Client: What chemical problem does this site pose for a nanobody?

Consultant: The target is a C2 domain-containing protein from Artiodactyla. Its site mixes hydrophobic side chains on strands with polar and charged groups, so a binder has to cover the greasy parts without burying polar groups that lack a partner. Every structure and outcome we discuss is a computed prediction, not an assay result.

Client: These are the sequences, numbered sequentially along each chain rather than by an antibody scheme.

Target: MELERKRRGEKFADKKPKVQLAISYKDAKLTILVKHMKNIHLPDGSAPSAHVEFYLLPYPSEARRRKTKSVPKCTDPTYNEIVVYDEVTELQGHVLMLIVKSKTTFVGAINIQLCSVTLNEEKWYPLGNSII

Starting nanobody: QVQLVETGGGLVQAGGSLRLSCAASGNISSFHILGWYRQAPGKQRELVAAIIGERIKVYADSVQGRFTISRDNAKNAVYLQMNSLTPEDTAVYFCNARRFLGGRDFWEPAYWGQGTQVTVSS

Backbone model:
Amino acid sequence: MELERKRRGEKFADKKPKVQLAISYKDAKLTILVKHMKNIHLPDGSAPSAHVEFYLLPYPSEARRRKTKSVPKCTDPTYNEIVVYDEVTELQGHVLMLIVKSKTTFVGAINIQLCSVTLNEEKWYPLGNSII
Amino acid sequence: QVQLVETGGGLVQAGGSLRLSCAASGNISSFHILGWYRQAPGKQRELVAAIIGERIKVYADSVQGRFTISRDNAKNAVYLQMNSLTPEDTAVYFCNARRFLGGRDFWEPAYWGQGTQVTVSS
Repeated sequence: MELERKRRGEKFADKKPKVQLAISYKDAKLTILVKHMKNIHLPDGSAPSAHVEFYLLPYPSEARRRKTKSVPKCTDPTYNEIVVYDEVTELQGHVLMLIVKSKTTFVGAINIQLCSVTLNEEKWYPLGNSII
Repeated sequence: QVQLVETGGGLVQAGGSLRLSCAASGNISSFHILGWYRQAPGKQRELVAAIIGERIKVYADSVQGRFTISRDNAKNAVYLQMNSLTPEDTAVYFCNARRFLGGRDFWEPAYWGQGTQVTVSS
């Protein structure tokens, strides 16, 4: 009962867009498992064909951009994809920038301070309306 | 601290163009995210355009193809070229900037300008 209530409460309380990730770090390799998103909408309220773009700050570039597949017309897409950054010699001072887009349309974003992340744990991260 | 000052706003007829400029008091090349946001009366501030690093550009759907963001490190400025303007583009436009400084407090709070009014008449 309590566990079912919690799950249902989380479902109803989680009307905000969010993304589920698991972040791991070993041997200078940063690995991001991108599992699911929920409540993802285009600005007009319709279902996006969303993909996720990643940048590793402070040194963003197109060469270091990582992308997931696009899931067509879905508000709650599933990816189950792995994104990898090599030669990350420390987490301190790095931010993982995540931008959700439908084709070229901005949908949402989050900046994750990597030194503050609980590694190897699946966690839902809220998506905001700006990239700053 | 860094100050951002927007110029180039004003009144323009629908179909017209404006170029907004954002002058920074600090070295703009040190900023990792530069952007333009806008706020119409009674609405939330929304993203218009942003540059990540030197060349990665992000646009709101409503301005894609009509607006162009650019940075000029030599002139220490960020620009927003706005073409094919419509009354729905009427808003106060703000530039912003954010940078990584390193260490434990590796993100500064974002810097925002005071805004410049753009009014598009029909």

The substitutions are all in the binder. What happens with Arg98Gln, in CDR3?

Consultant: Predicted affinity is lower. Arg98 lies against target Ile132, and with the shorter, neutral glutamine the complex cannot be placed reliably. That leaves no contacts to explain the loss. The starting design remains the incumbent, our best so far.

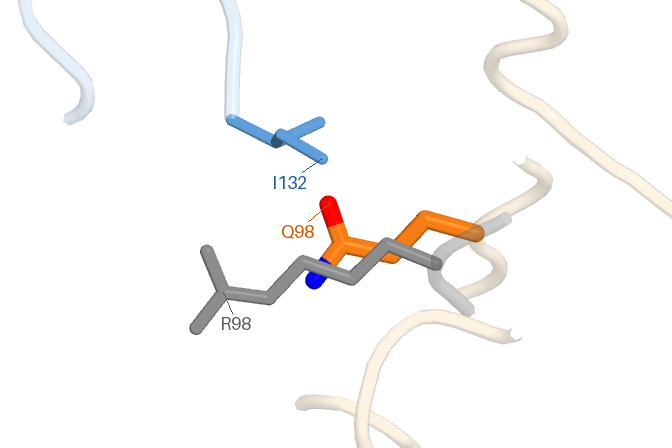
Arg98Gln near target Ile132, with the old side chain gray, the new one orange and target residues blue. Each close-up shows one of several predicted models, with close polar atoms joined by dashes; the text goes by what most predictions agree on, which may be fewer bonds.

Client: And Lys57Thr + Gly102Ala + Trp107Thr?

Consultant: This step gives higher predicted affinity and becomes the incumbent. In CDR2, Thr57 grazes target Lys101, where the lysine had no steady partner. In CDR3, Ala102 gains contact with target Pro58, while Thr107 trades the tryptophan's contacts with target Leu57 and Val95 for a hydrogen bond to Gln113. The binder's Gly103 backbone also bonds to target Glu90 and Gln92. Better anchoring of the loop may be the reason, but no single substitution can take the credit.

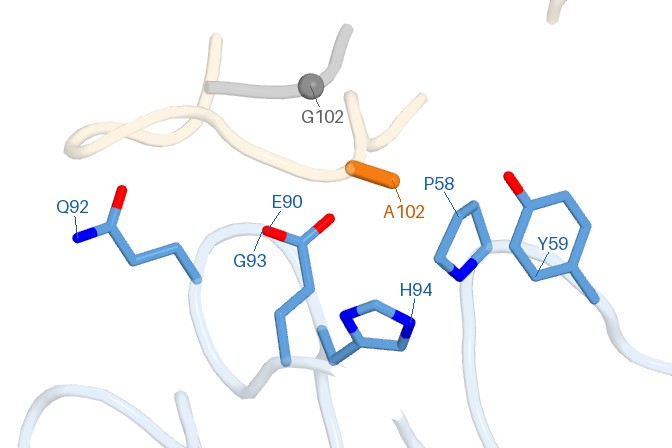
Gly102Ala near target Pro58, Glu90 and Gln92, with the old binder laid onto the new pose.

Client: What about Thr107Tyr + Ala110Asp, both in CDR3?

Consultant: Predicted affinity is much lower, and no dependable pose emerges. Thr107 had the bond to target Gln113, and Ala110 brushed target Ile132. A bulky ring may disrupt the former, or a carboxylate may sit poorly by the latter. The incumbent stays.

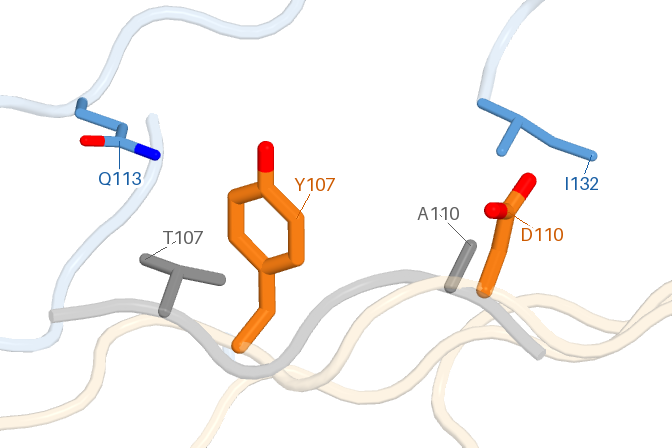
Thr107Tyr + Ala110Asp near target Gln113 and Ile132.

Client: How does Ile33Trp + Ile52Leu + Asp105Gln do?

Consultant: It has far lower predicted affinity, with an unresolved pose, and is dropped. Ile33 in CDR1 and Ile52 in CDR2 both touch target Met97 and Ile131, while Asp105 in CDR3 hydrogen-bonds to target Gln92. Tryptophan could crowd that shared hydrophobic patch, though the other substitutions may contribute.

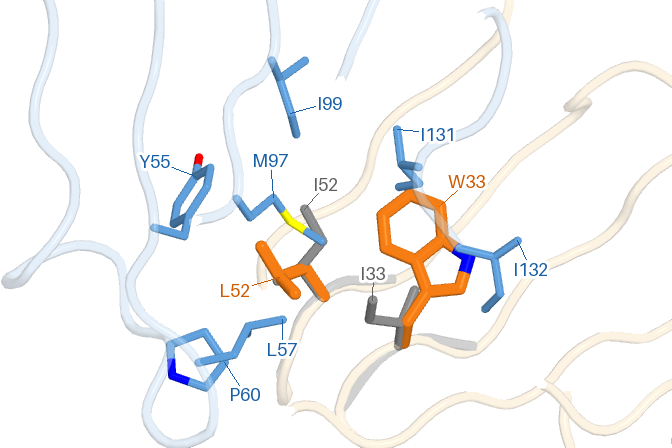
Ile52Leu + Ile33Trp near target Tyr55, Met97 and Ile131, with the variant laid onto the earlier pose.

Client: Suppose Arg98Gln is made on the present incumbent?

Consultant: Here predicted affinity is higher, and the substitution is kept. Gln98 preserves the contact with target Ile132, and binder Trp112 joins it, although Asp105 loses its bond to target Gln92. The same substitution lost in the starting design, so its effect appears to depend on the three substitutions adopted since.

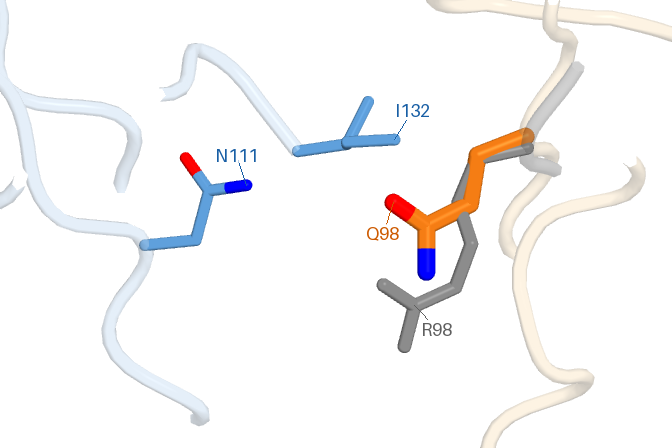
Arg98Gln near target Asn111 and Ile132.

Client: What does Asp105Asn do?

Consultant: It makes predicted affinity lower, so Asp105 stays. The neutral amide rests more fully against target Gln92, which the aspartate only skims. The contacts do not explain this loss, and more contact is evidently no guarantee of a gain.

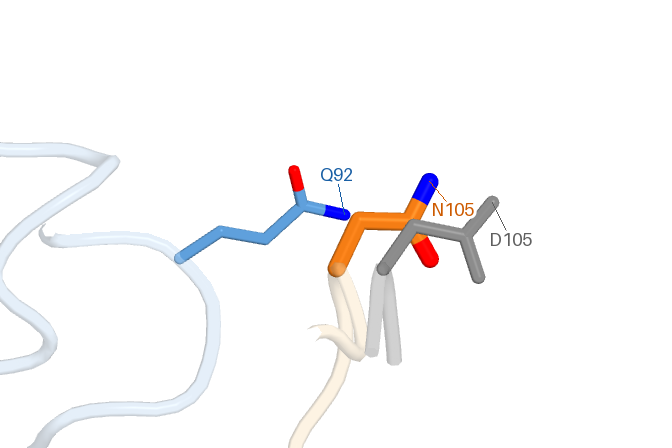
Asp105Asn beside target Gln92.

Client: And Ile33Tyr + Arg104Lys + Asp105Asn?

Consultant: Predicted affinity is far lower, with no trustworthy pose, and the incumbent holds. Ile33 had touched target Leu57, Met97, Ile131 and Ile132, and the Arg104 backbone had bonded to target Gln92. Asp105Asn already loses by itself, so the larger drop suggests an added cost, perhaps from a ring crowding position 33.

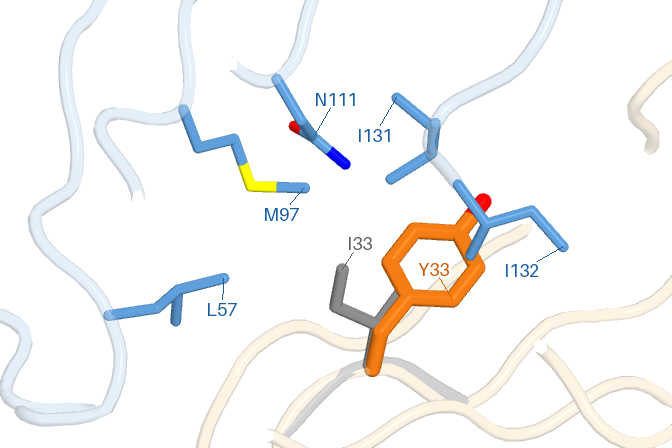
Ile33Tyr near target Leu57, Met97, Ile131 and Ile132, with the variant laid onto the earlier pose.

Client: How about Arg104Leu + Thr107Trp?

Consultant: The pair has higher predicted affinity and is carried forward. Leu104 keeps only a light touch on target Gln92 in place of the backbone bond. Trp107 gives up the threonine's hydrogen bond but spreads across target Leu57, Val95, Asn111 and Gln113. That coverage may outweigh the lost bonds, though the two substitutions cannot be separated. It also cautions against crediting Thr107 for the earlier gain.

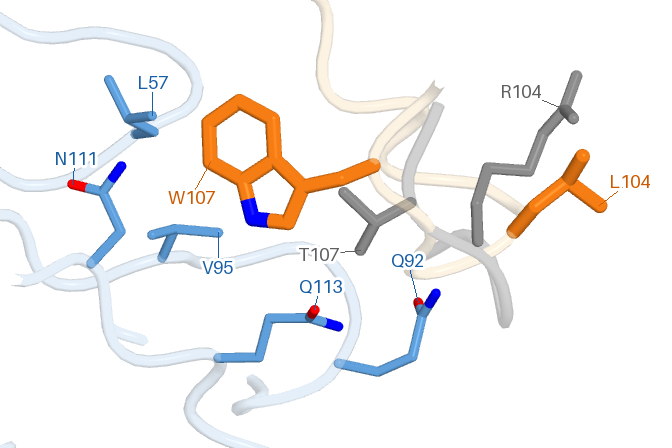
Thr107Trp + Arg104Leu near target Leu57, Gln92, Val95 and Gln113.

Client: What comes of Ile56Leu + Phe100Leu?

Consultant: Predicted affinity is higher, making this the incumbent. The pose shifts. In CDR2, position 56 keeps target Tyr55 and exchanges Pro60 and Ser61 for Glu53, Arg65 and Lys101. Leucine branches farther from the backbone, which may help it reach the nonpolar stems of those charged residues. In CDR3, position 100 keeps target Val95 and moves from Gly93, His94 and Gln113 to the more hydrophobic Leu57 and Pro58. Either move could help, even as framework Tyr37 loses its contacts with the target's C-terminal end.

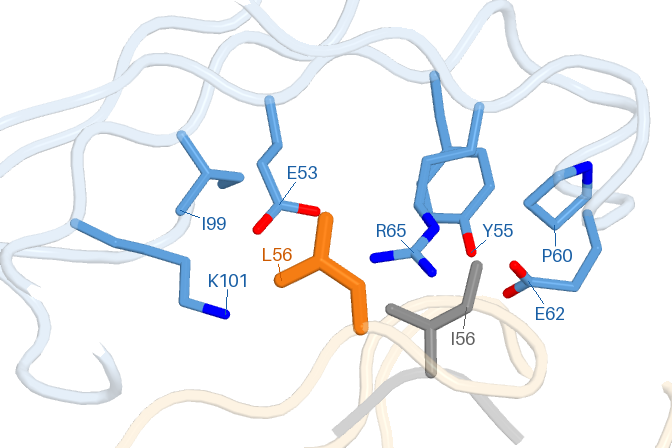
Ile56Leu near target Glu53, Tyr55, Arg65 and Lys101.

Client: What about Leu56Met + Tyr59Arg + Trp107Thr?

Consultant: That gives much lower predicted affinity and no reliable pose, so it is set aside. Besides Leu56, it alters Tyr59 in CDR2, which touches target Thr104 and makes backbone hydrogen bonds with Thr104 and Phe106. It also removes Trp107, now against target Leu57, Met97 and Ile132. Threonine was tolerated earlier but may be too small for this arrangement.

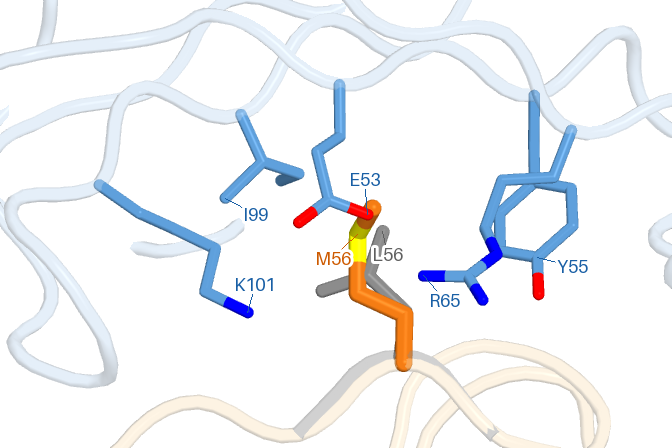
Leu56Met near target Glu53, Tyr55, Arg65 and Lys101, with the variant laid onto the earlier pose.

Client: And Ile52Met + Val58Tyr + Gln98Phe?

Consultant: Predicted affinity is far lower, and the incumbent stands. The binder docks differently. Position 52 leaves target Tyr55, Ile99 and Ile131 for Leu57, Pro58 and Val95. Position 58, in CDR2, leaves target Lys101 and Phe106 for Pro58 and Gly93, and position 98 moves from target Ile132 to Pro60. The added bulk plausibly does not fit the previous pose.

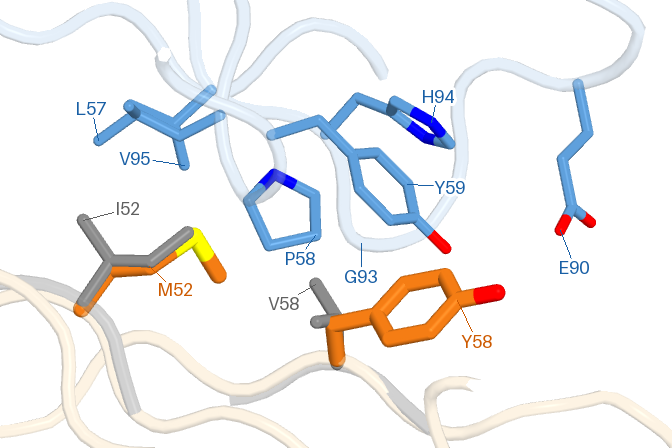
Val58Tyr + Ile52Met near target Leu57, Pro58, Gly93 and Val95, with the old binder laid onto the new pose.

Client: How does Arg55Tyr + Tyr59Glu + Leu100Thr fare?

Consultant: With much lower predicted affinity and an uncertain pose, it is not kept. Arg55 in CDR2 had lain against the oppositely charged target Glu62. Glutamate replaces the ring beside target Thr104, and threonine offers less nonpolar surface to target Leu57, Pro58 and Val95. Any of these could hurt.

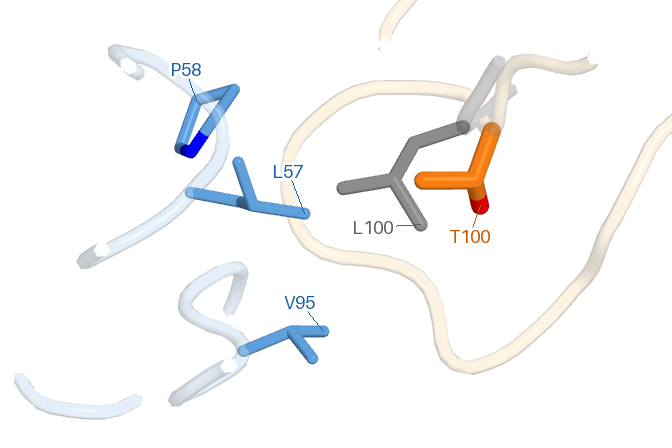
Leu100Thr near target Leu57, Pro58 and Val95, with the variant laid onto the earlier pose.

Client: What happens with Ile33Phe + Leu56Pro?

Consultant: Predicted affinity ends up far lower, with no credible pose, so nothing changes. Phenylalanine may be too large where Ile33 meets target Met97, Ile131 and Ile132. Proline may distort CDR2 and lacks leucine's reach toward target Arg65 and Lys101.

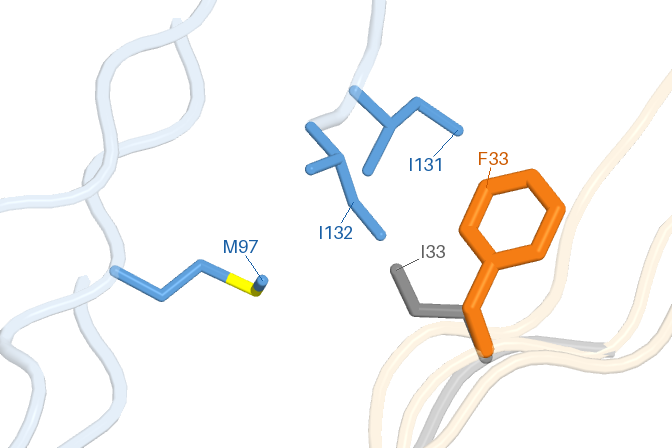
Ile33Phe near target Met97, Ile131 and Ile132, with the variant laid onto the earlier pose.

Client: And Ile33Met + Leu56Ile + Val58Ile?

Consultant: These give much lower predicted affinity and are discarded. Met33 keeps the same partners, but Ile56 retains only target Tyr55, and Ile58 swaps target Lys101 for Ile99 while keeping Phe106. As the pose shifts, His32 in CDR1 loses target Leu57, Pro58 and Pro60. All three substitutions stay hydrophobic, which suggests that shape matters too.

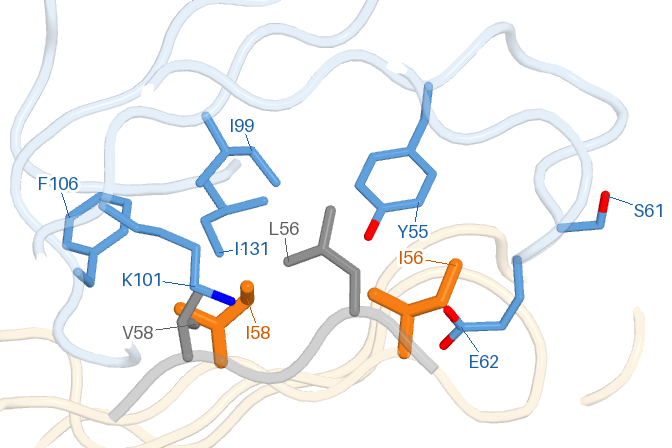
Leu56Ile + Val58Ile near target Tyr55, Ile99, Lys101 and Phe106.

Client: What about Leu56Ile + Thr57Lys + Trp107Tyr?

Consultant: Predicted affinity is much lower, leaving the incumbent in place. In a shifted pose, Ile56 returns to target Tyr55, Pro60 and Ser61, Lys57 loses the threonine's backbone bond to target Lys101, and Tyr107 reaches only target Val95. Binder Tyr37 regains hydrogen bonds, but these apparently cannot offset the losses, which include His32's bond to the target Pro58 backbone.

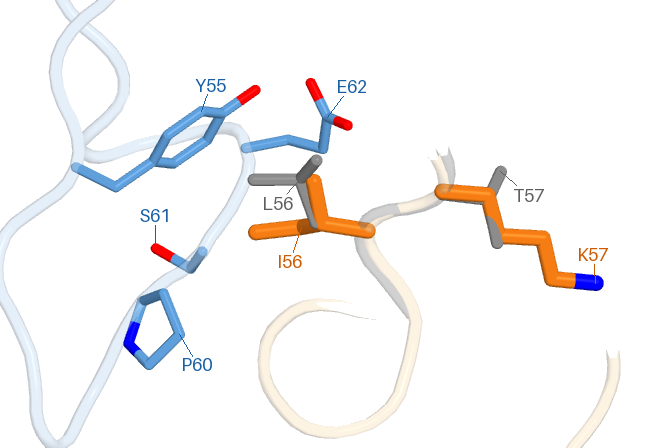
Leu56Ile + Thr57Lys near target Tyr55, Pro60 and Ser61, with the old binder laid onto the new pose.

Client: And Ile52Val + Tyr59His?

Consultant: The result is lower predicted affinity, and the pair is not adopted. In a different pose, Val52 sits on target Leu57, Val95 and Asn111, away from Tyr55, Ile99 and Ile131. The His59 backbone bonds to target Gln92 instead of Thr104 and Phe106. The smaller side chains may hold CDR2 in place less well.

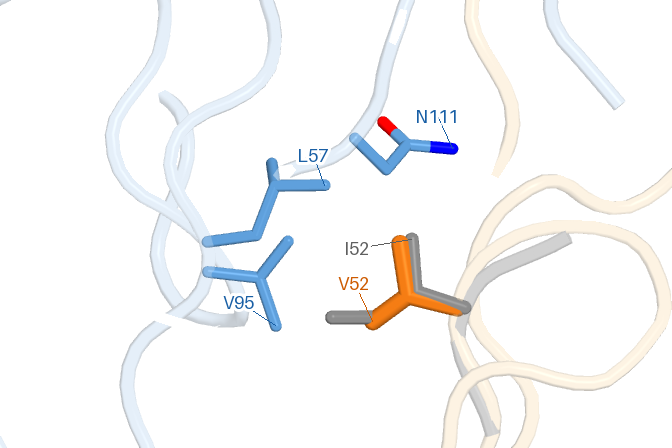
Ile52Val near target Leu57, Val95 and Asn111, with the old binder laid onto the new pose.

Client: Which design is best overall?

Consultant: The one carrying Ile56Leu + Lys57Thr + Gln at position 98 + Phe100Leu + Gly102Ala + Arg104Leu, with tryptophan restored at 107. Its predicted affinity is far higher than the start's, and its interface is modelled with confidence.

Its sequence: QVQLVETGGGLVQAGGSLRLSCAASGNISSFHILGWYRQAPGKQRELVAAIIGERLTVYADSVQGRFTISRDNAKNAVYLQMNSLTPEDTAVYFCNAQRLLAGLDFWEPAYWGQGTQVTVSS

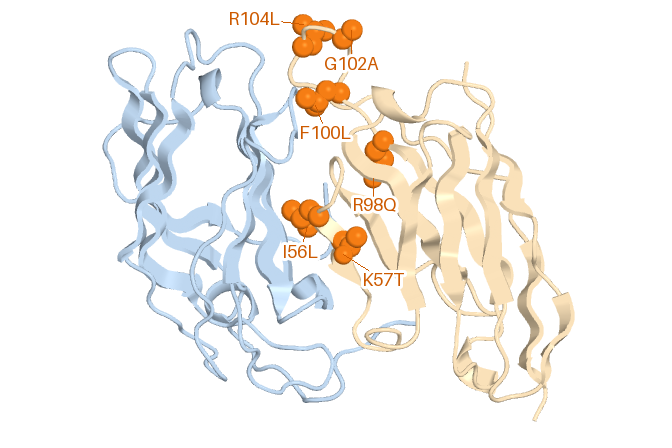
The whole final complex, with the target pale blue, the binder pale orange and side chains that differ from the start as orange spheres.

Client: So what does this target want from a binder?

Consultant: The predictions favor moderate-sized aliphatic side chains on its hydrophobic face: binder Ile33 and Ile52 over target Met97, Ile99 and Ile131, and Leu100 over target Leu57, Pro58 and Val95. Trp107 supplies a broad ring against target Leu57, Met97 and Ile132, while His32 bonds to the target Pro58 backbone.

Along CDR2 they favor Arg55 beside target Glu62, leucine at 56 against target Tyr55, a compact Val58 against target Phe106, and backbone bonds from Thr57 and Tyr59 to target Lys101, Thr104 and Phe106. In CDR3, they prefer aspartate to asparagine at 105, which ends up bonded to target Gln113, and glutamine at 98 once the surrounding residues suit it.

They argue against aromatic rings at 33, reshaping 52, 56 or 58, and replacing Tyr59. Those warnings come from combined substitutions, so each is less certain for any one position.